Client: How does an antibody grip a site made of a glycine-rich loop, which offers mostly backbone, and a mixed rim of nonpolar and charged side chains? My target is the galactitol-specific phosphotransferase enzyme IIB component from the Terrabacteria group.

Target: MKKQIIVACGGGIATSTIIASKVEKILEDNKIDASIIQCRVSEIDSHKDNADLIISSANLKKDYGVPVLQAISFISGVGVEETRKKIIEILKK

Starting Fv: VH: EVQLVQSGAEVKKPGASVKVSCKASGYTFTSYATHWVRQAPGQGLEWIGYIELEYDEITYRRKFQGRVTMTADTSTSTVYMELSSLRSEDTAVYYCARVITSFGGDDALEYWGQGTLVTVSS VL: DVQVTQSPSSLSASVGDRVTITCRSSQSLLLNGERNALSWYLHKPGKAPQLLIYEASNRASGVPDRFSGSGSGTDFTLTISSLQPEDFATYYCQQYYIDPYTFGQGTKVEIK

Predicted complex (target, then binder):
């Protein structure tokens, strides 16, 4: 079944694009069939019902009913492998 | 009325640090990212990075990584940019700027501070 | 890094002239098939830059109707339909599609 990932960041479009690019690479490398939706943080609620994972550089405090992963590591370069492992773990369930 | 008021001009020697302040008023300080952009003499605009406090997001352009630190004091609605290990090519006018949309909606820079001239000379 | 390149680098014009400035991106700036992450700024010496256009075609608050933006993907245009004395300035496009945020080299609009 095709997975759906939401990428949204408080800092804006450019940050979420970096994260989406990194996630896309992870999906390719692990042969995971998923689509990525980049949206504003305010728009997450309109997409969440079909989502399997929300990834953000932001500290999202709201409970969306979908796993939320803060992926600052994709911006900073520190802790990338831990973030990658968590993404794979969530998506392969 | 949205305003960004920056600290005054600074003259520094190579190897020193400078800390520029940007005091915000007229909006919910923590809901909008603040960017820093500079312009060296005779050059175009160069993006440095941003800080956003609602979601704890800070990003620096790679060339400044390790030399720039952005912080904020929410009690005074002030953002700071500190640039260390200054070189003559860091001579520029430094601007703070607020994005047009809160909560990561759009990154266009709608409101700008007046600029702070930082001169680095031996 | 995504580069944005403006054309021309400078131009001379008279009050009342129609002016066009182009901005070309090294890759598409179109997000989700809907939003172009491109802005235009006006900058005068000794002043802060002023936002004119965001998302390629939306005028920022308080920007006169003579300013318009168009284009999508990689090719964008800023048009000033009738140049006014206060419009002699340097104009910059900026992509905000992907980090690092990059500005064009600028287009200086001068009095003929």
């Amino acid at each position: 079944m095709k997975k759906q990932i939401i990428v949204a960041c408080g800092g804006g479009i450019a940050t979420s694009t970096i994260i989406a690019s990194k996630v896309e690479k992870i999906l390719e490398d692990n042969k995971i069939d998923a689509s990525i939706i980049q949206c504003r943080v305010s728009e997450i609620d309109s997409h969440k019902d079909n989502a399997d994972l929300i990834i953000s550089s932001a500290n999202l405090k709201k409970d969306y009913g979908v796993p939320v992963l803060q992926a600052i590591s994709f911006i900073s370069g520190v802790g990338v492998e831990e973030t990658r492992k968590k993404i794979i773990e969530i998506l392969k369930k | 009325e949205v305003q960004l008021v920056q600290s005054g001009a600074e003259v520094k020697k190579p190897g020193a640090s400078v800390k520029v302040s940007c005091k915000a008023s007229g909006y919910t300080f923590t809901s909008y990212a603040t960017h820093w952009v500079r312009q060296a003499p005779g050059q175009g605009l160069e993006w440095i990075g941003y800080i956003e406090l609602e979601y704890d997001e800070i990003t620096y352009r790679r060339k400044f990584q390790g030399r720039v630190t952005m912080t904020a004091d929410t009690s005074t609605s002030t953002v700071y940019m500190e640039l260390s290990s200054l070189r003559s090519e860091d001579t520029a006018v430094y601007y703070c700027a607020r994005v047009i949309t809160s909560f990561g909606g759009d990154d266009a820079l709608e409101y700008w501070g007046q600029g702070t001239l930082v001169t680095v000379s031996s | 890094d995504v580069q944005v390149t403006q054309s021309p680098s400078s131009l001379s014009a008279s009050v009342g002239d129609r002016v066009t400035i182009t901005c070309r991106s090294s890759q598409s700036l179109l997000l989700n098939g809907e939003r172009n992450a491109l802005s235009w700024y006006l900058h005068k010496p000794g002043k802060a830059p002023q936002l004119l256009i965001y998302e390629a075609s939306n005028r920022a608050s308080g920007v006169p109707d003579r300013f318009s933006g168009s284009g999508s993907g990689t090719d964008f245009t800023l048009t000033i339909s009738s140049l006014q004395p206060e419009d002699f300035a340097t104009y910059y496009c900026q992509q905000y599609y992907i980090d690092p945020y990059t500005f064009g080299q600028g287009t200086k609009v001068e009095i003929k």

Consultant: Every structure and binding outcome here is a prediction, with no measurement behind it. HC and LC mark the antibody's heavy and light chains, each numbered sequentially. Each candidate is compared with the parent sequence, the best design so far. The starting Fv has no reliable pose on the target.

Client: Is glutamate in place of HC Gly104, with valine in place of LC Tyr96, an improvement or a regression?

Consultant: A predicted regression. CDR-H3 trades flexibility for charge and CDR-L3 loses a ring, but neither design docks reliably enough to show why that matters.

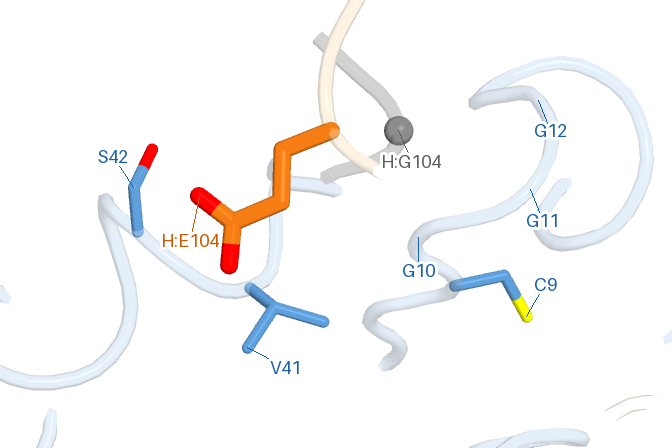
Glutamate in place of HC Gly104 near target Cys9 to Gly12, with the old side chain gray, the new one orange and target residues blue. Each close-up shows one of several predicted models, with close polar atoms joined by dashes; some don't hold up in repeat predictions, and the text doesn't count them.

Client: Should I order lysine in place of LC Arg35 with alanine in place of LC Ile98?

Consultant: No, predicted binding drops. CDR-L1 keeps its positive charge while CDR-L3 loses nonpolar surface. With the pose still uncertain, contacts offer no explanation.

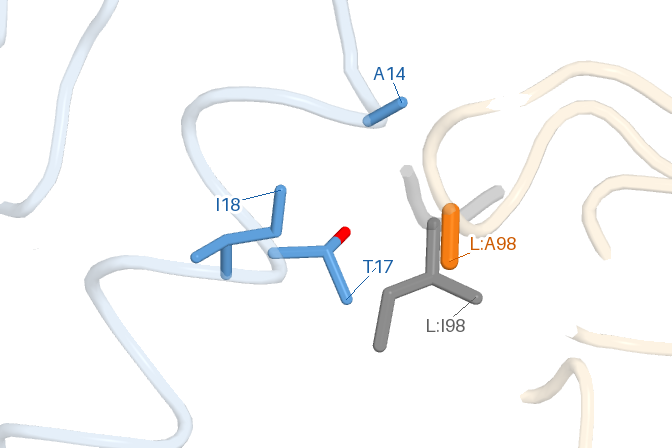
Alanine in place of LC Ile98, near target Ala14, Thr17 and Ile18.

Client: Does proline in place of LC Leu31, with asparagine in place of LC Asp99, weaken binding?

Consultant: Yes, as modelled. Proline constrains CDR-L1 and asparagine removes a CDR-L3 charge, but no dependable pose emerges.

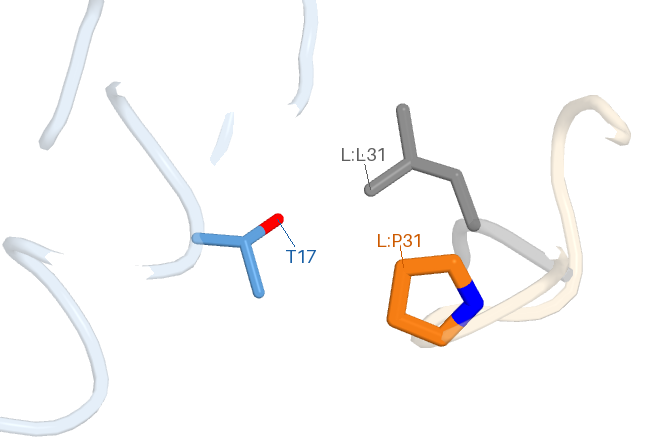
Proline in place of LC Leu31 near target Thr17, with the old binder overlaid on the new pose.

Client: With leucine in place of HC Asp107 and valine in place of LC Asp99, does it bind more or less avidly?

Consultant: Less avidly, by prediction. Trading an acid for a hydrophobic group in both CDR3 loops leaves the docking unresolved.

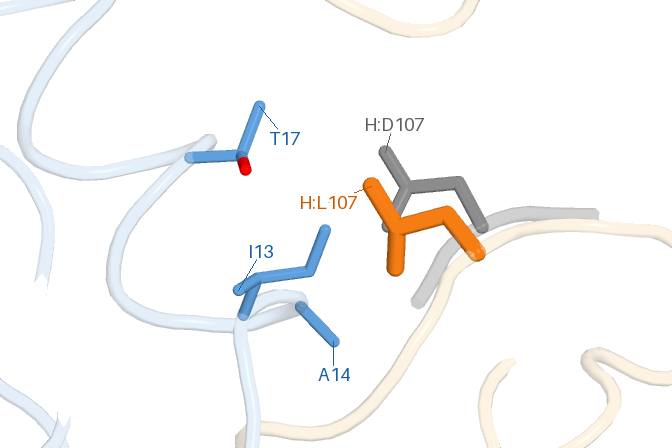
Leucine in place of HC Asp107 near target Ile13 and Ala14, with the old binder overlaid on the new pose.

Client: How does alanine in place of HC Asp56, with asparagine in place of LC Leu31, compare?

Consultant: Its computed affinity falls short. CDR-H2 loses a hydrogen-bond acceptor and CDR-L1 becomes more polar, with no trustworthy contacts to interpret.

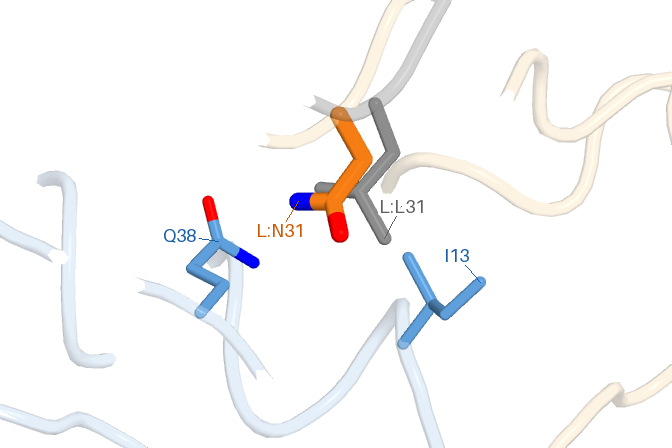
Asparagine in place of LC Leu31, near target Ile13 and Gln38.

Client: Do arginine in place of HC Tyr55 and tyrosine in place of HC Asp107 leave affinity intact?

Consultant: No, predicted affinity drops. Both make the heavy-chain loops less negative, though the uncertain pose leaves the cause open.

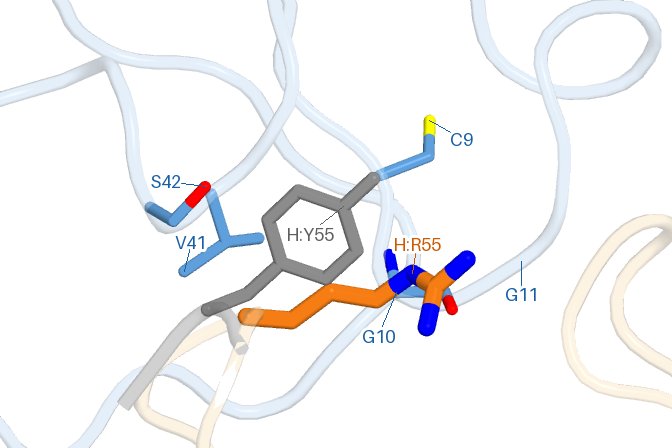
Arginine in place of HC Tyr55 near target Gly10 and Val41, with the old binder overlaid on the new pose.

Client: Is phenylalanine in place of HC Tyr55, with leucine in place of HC Gly104, a step forward or back?

Consultant: A predicted step back, so the start remains the parent sequence. CDR-H2 loses a hydroxyl and CDR-H3 gains bulk, again without interpretable contacts.

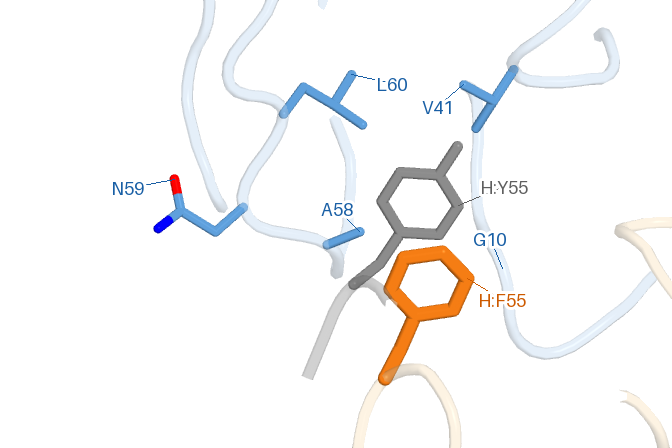
Phenylalanine in place of HC Tyr55, near target Val41, Ala58 and Leu60.

Client: If I order phenylalanine in place of HC Tyr50 with lysine in place of HC Phe103, is binding better or worse?

Consultant: Far better, by prediction, and this becomes the parent sequence. A credible pose appears, with HC Phe50 in CDR-H2 resting against target Gly11, and HC Lys103 in CDR-H3 grazing target Gly10, Arg40 and Val41. Glycine leaves its backbone accessible to a flat ring, which may fit better without the hydroxyl. Either substitution could account for the gain.

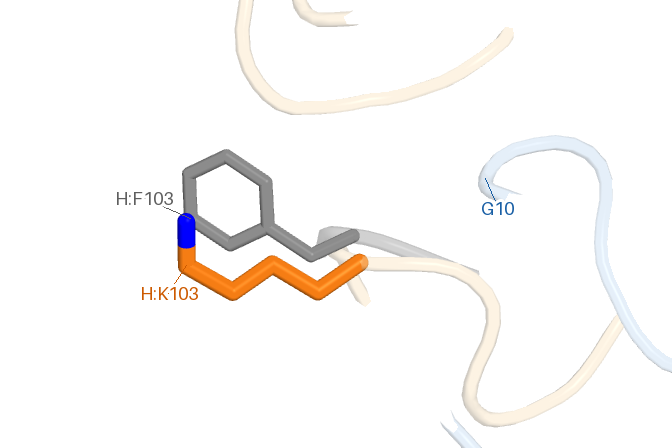
Lysine in place of HC Phe103, near target Gly10.

Client: Do glycine in place of HC Thr101, serine in place of HC Gly105 and lysine in place of LC Arg35 weaken binding?

Consultant: Yes, sharply, in the model. The local contacts don't explain it. HC Ser105 turns a glancing contact with target Arg40 into packing and a backbone hydrogen bond, while LC Lys35 exchanges an unfavorable approach to that arginine for a salt bridge with target Glu43. HC position 101 has no steady contact either way.

Elsewhere, despite other gains, HC Asp56 loses target Asn59 and HC Glu57 stops packing against target Ser57. Moving a glycine within CDR-H3 may unsettle the neighboring loop.

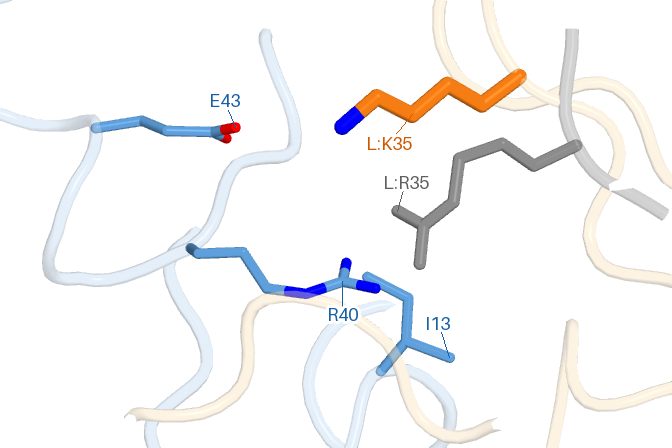
Lysine in place of LC Arg35, near target Arg40 and Glu43.

Client: With aspartate in place of LC Arg35, tyrosine in place of LC Ala37 and leucine in place of LC Asp99, is binding more or less avid?

Consultant: More avid, as computed, and all three carry forward. LC Asp35 only brushes target Arg40 but removes a like charge beside it. LC Tyr37 keeps alanine's contact with target Ile13 and adds a hydrogen bond to that arginine.

Where LC Asp99 meets only target Ile18, leucine also covers Ala14 and Thr15 and pairs backbones with Ala14, plausibly suiting this largely nonpolar helix face. Credit can't be divided, and there are costs: HC Gly104 loses its bond to target Gly10, and HC Asp107 loses contacts with target Ile13 and Ala14.

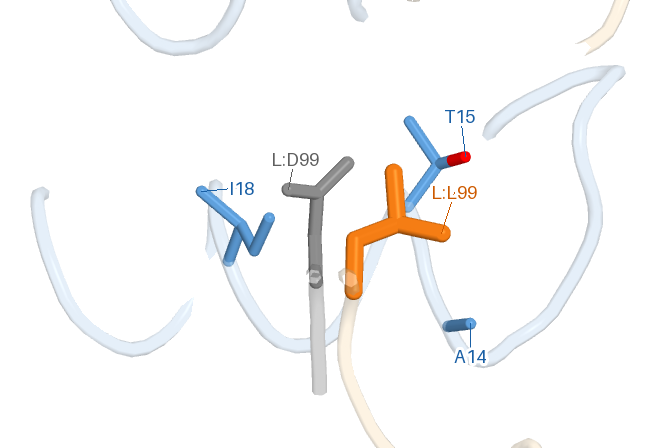
Leucine in place of LC Asp99, near target Ala14, Thr15 and Ile18.

Client: How does serine in place of LC Ile98, with alanine in place of LC Leu99, compare?

Consultant: It falls short of the parent sequence in predicted affinity. Serine keeps target Thr17 but loses Ile18; alanine keeps the backbone bond but loses target Thr15. Although LC Tyr37 gains packing against target Arg40, the shorter side chains probably cover too little of the helix.

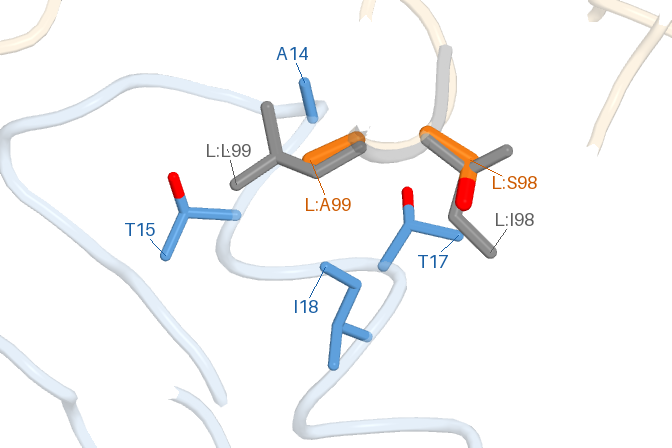
Serine in place of LC Ile98 and alanine in place of LC Leu99, near target Thr15, Thr17 and Ile18.

Client: Does affinity survive isoleucine in place of HC Phe50 and proline in place of LC Asp35?

Consultant: No, predicted affinity drops steeply, and the pose becomes unreliable. Branched isoleucine may be a poor replacement for the ring against target Gly11, or proline may distort CDR-L1 where aspartate skims target Arg40.

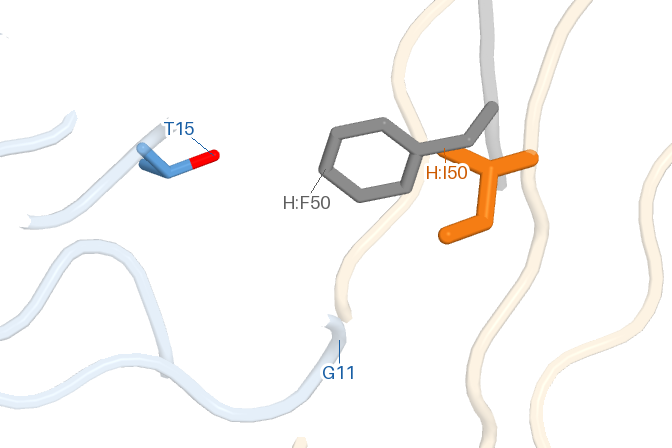
Isoleucine in place of HC Phe50, near target Gly11 and Thr15.

Client: Is tryptophan in place of HC Gly104, with histidine in place of LC Ile98, an improvement or a regression?

Consultant: A large predicted regression. Glycine sits lightly against the target's glycine-rich loop, whereas tryptophan presses on target Cys9, Ile13 and Arg40. Meanwhile HC Phe50 shifts from target Gly11 to Thr15, HC Tyr55 loses target Leu60, and HC Glu54 loses target Lys61, suggesting that the bulk displaces CDR-H2. Histidine also gives up isoleucine's close fit against target Thr17 and Ile18.

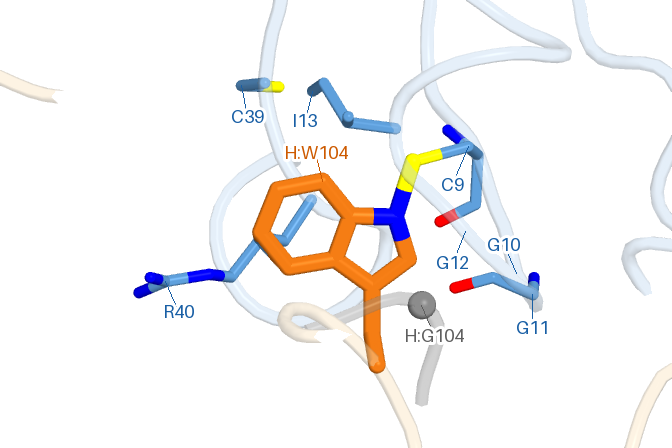
Tryptophan in place of HC Gly104, near target Cys9, Ile13 and Arg40.

Client: Is aspartate in place of both HC Tyr55 and LC Leu99 worth ordering?

Consultant: No, expected binding is far worse. Tyrosine lies against target Gly10, Val41, Ala58 and Leu60, and aspartate retains only Ala58. LC Asp99 stops packing against target Ala14 and Thr15. Both positions keep their backbone hydrogen bonds, which points to lost packing and the cost of taking charges out of water.

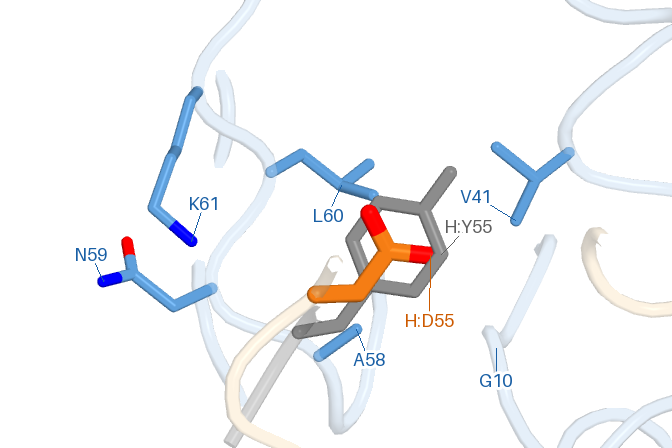
Aspartate in place of HC Tyr55, near target Val41, Ala58 and Leu60.

Client: Does aspartate in place of HC Thr101, with alanine in place of LC Tyr37, weaken binding?

Consultant: No, it strengthens predicted binding, and both join the parent sequence. Threonine has no steady partner, but aspartate forms a salt bridge with target Arg40. LC Ala37 gives up tyrosine's hydrogen bond to that arginine and most of its contact with target Ile13.

HC Asp107 and LC Tyr96 now pack against that isoleucine, and HC Asp107 regains its bond to the backbone of target Ala14. The charge pair may drive the gain, or the smaller residue may let its neighbors settle closer.

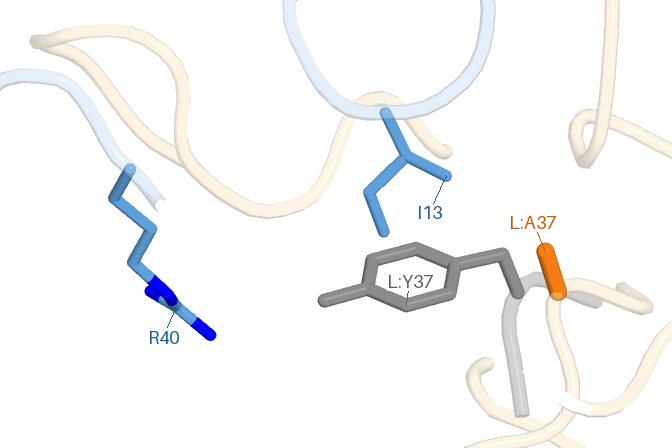
Alanine in place of LC Tyr37, near target Ile13 and Arg40.

Client: How does the candidate with valine in place of HC Phe50, tyrosine in place of HC Asp107 and histidine in place of LC Tyr97 compare?

Consultant: It falls far short by prediction, with no dependable pose. In the parent sequence, HC Asp107 hydrogen-bonds to the backbone of target Ile13 and Ala14 at the start of a helix, where exposed amides generally welcome a carboxylate. Tyrosine probably can't replace that. The rings against target Gly11 and Thr17 change too, so the cause isn't isolated.

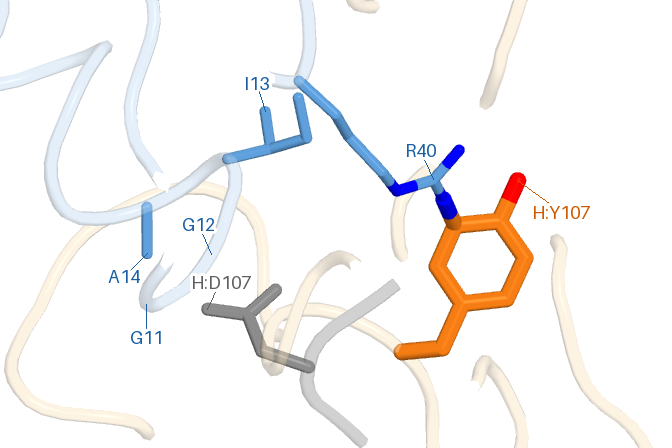
Tyrosine in place of HC Asp107, near target Gly12, Ile13 and Ala14.

Client: Do asparagine in place of HC Phe50, serine in place of LC Leu31 and arginine in place of LC Leu99 leave affinity intact?

Consultant: No, computed affinity plunges and the docking becomes uncertain. Three nonpolar side chains turn polar or charged, likely sacrificing their respective packing against target Gly11, against Ile13 and Gln38, and against Ala14, Thr15 and Ile18.

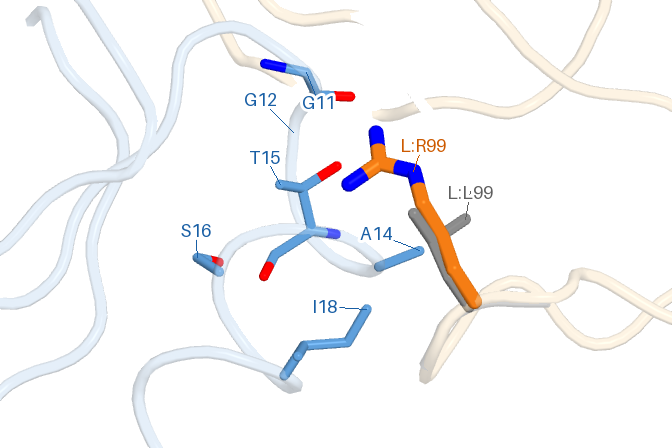
Arginine in place of LC Leu99 near target Ala14, Thr15 and Ile18, with the candidate overlaid on the earlier pose.

Client: Is serine in place of LC Ile98, with aspartate in place of LC Leu99, a gain or a loss?

Consultant: A large predicted loss, leaving no reliable pose. Both hydrophobic side chains against target Ile18 disappear. The earlier serine and alanine pairing costs less, suggesting that charge here is worse than shortening, although the parent sequences differ.

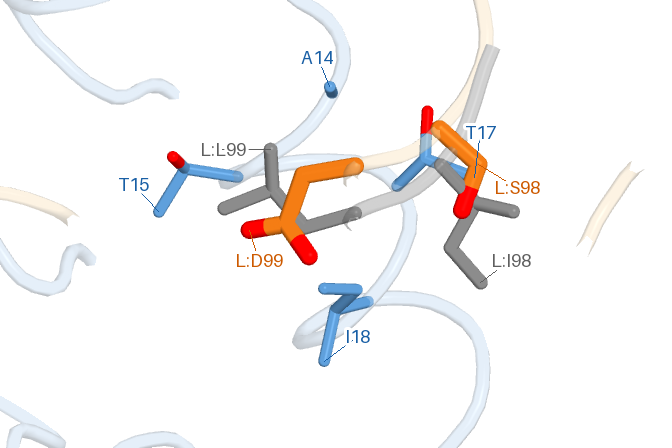
Serine in place of LC Ile98 and aspartate in place of LC Leu99, near target Ala14, Thr17 and Ile18.

Client: Which design comes out best overall?

Consultant: The one carrying HC Phe50, Asp101 and Lys103 with LC Asp35 and Leu99, and the original alanine at LC position 37. It is predicted to bind far better than the start, with moderate confidence in its interface.

Final Fv: VH: EVQLVQSGAEVKKPGASVKVSCKASGYTFTSYATHWVRQAPGQGLEWIGFIELEYDEITYRRKFQGRVTMTADTSTSTVYMELSSLRSEDTAVYYCARVIDSKGGDDALEYWGQGTLVTVSS VL: DVQVTQSPSSLSASVGDRVTITCRSSQSLLLNGEDNALSWYLHKPGKAPQLLIYEASNRASGVPDRFSGSGSGTDFTLTISSLQPEDFATYYCQQYYILPYTFGQGTKVEIK

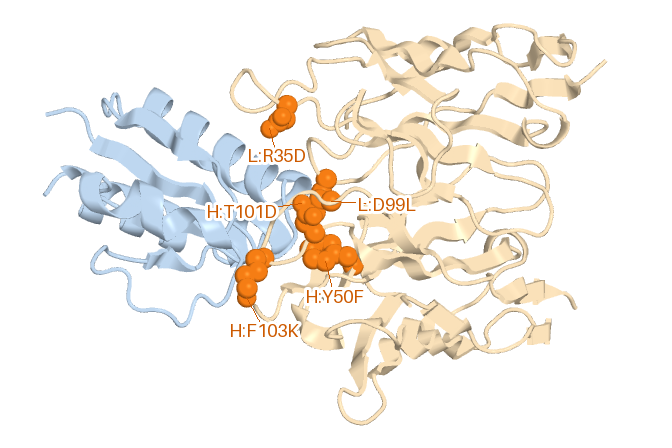
The final complex, with the target pale blue, the binder pale orange and side chains differing from the start as orange spheres.

Client: What does this target want from a binder?

Consultant: The predictions favor aromatic rings at HC 50 and 55, against target Gly11 and the patch around Val41 and Leu60. They favor acids at HC 101 for target Arg40, HC 107 for the helix start, HC 57 for the glycine loop's backbone and HC 56 for target Asn59. HC Lys103 pairs backbones with target Val41. LC Leu31, Tyr96, Tyr97, Ile98 and Leu99 supply aliphatic and aromatic cover for the target helix from Ile13 to Ile18.

Because the substitutions come in groups, these preferences are inferences. The predictions argue against bulk at HC 104, positive charge at LC 35, losing the ring at HC 50 or 55, and small or charged residues at LC 98 and 99.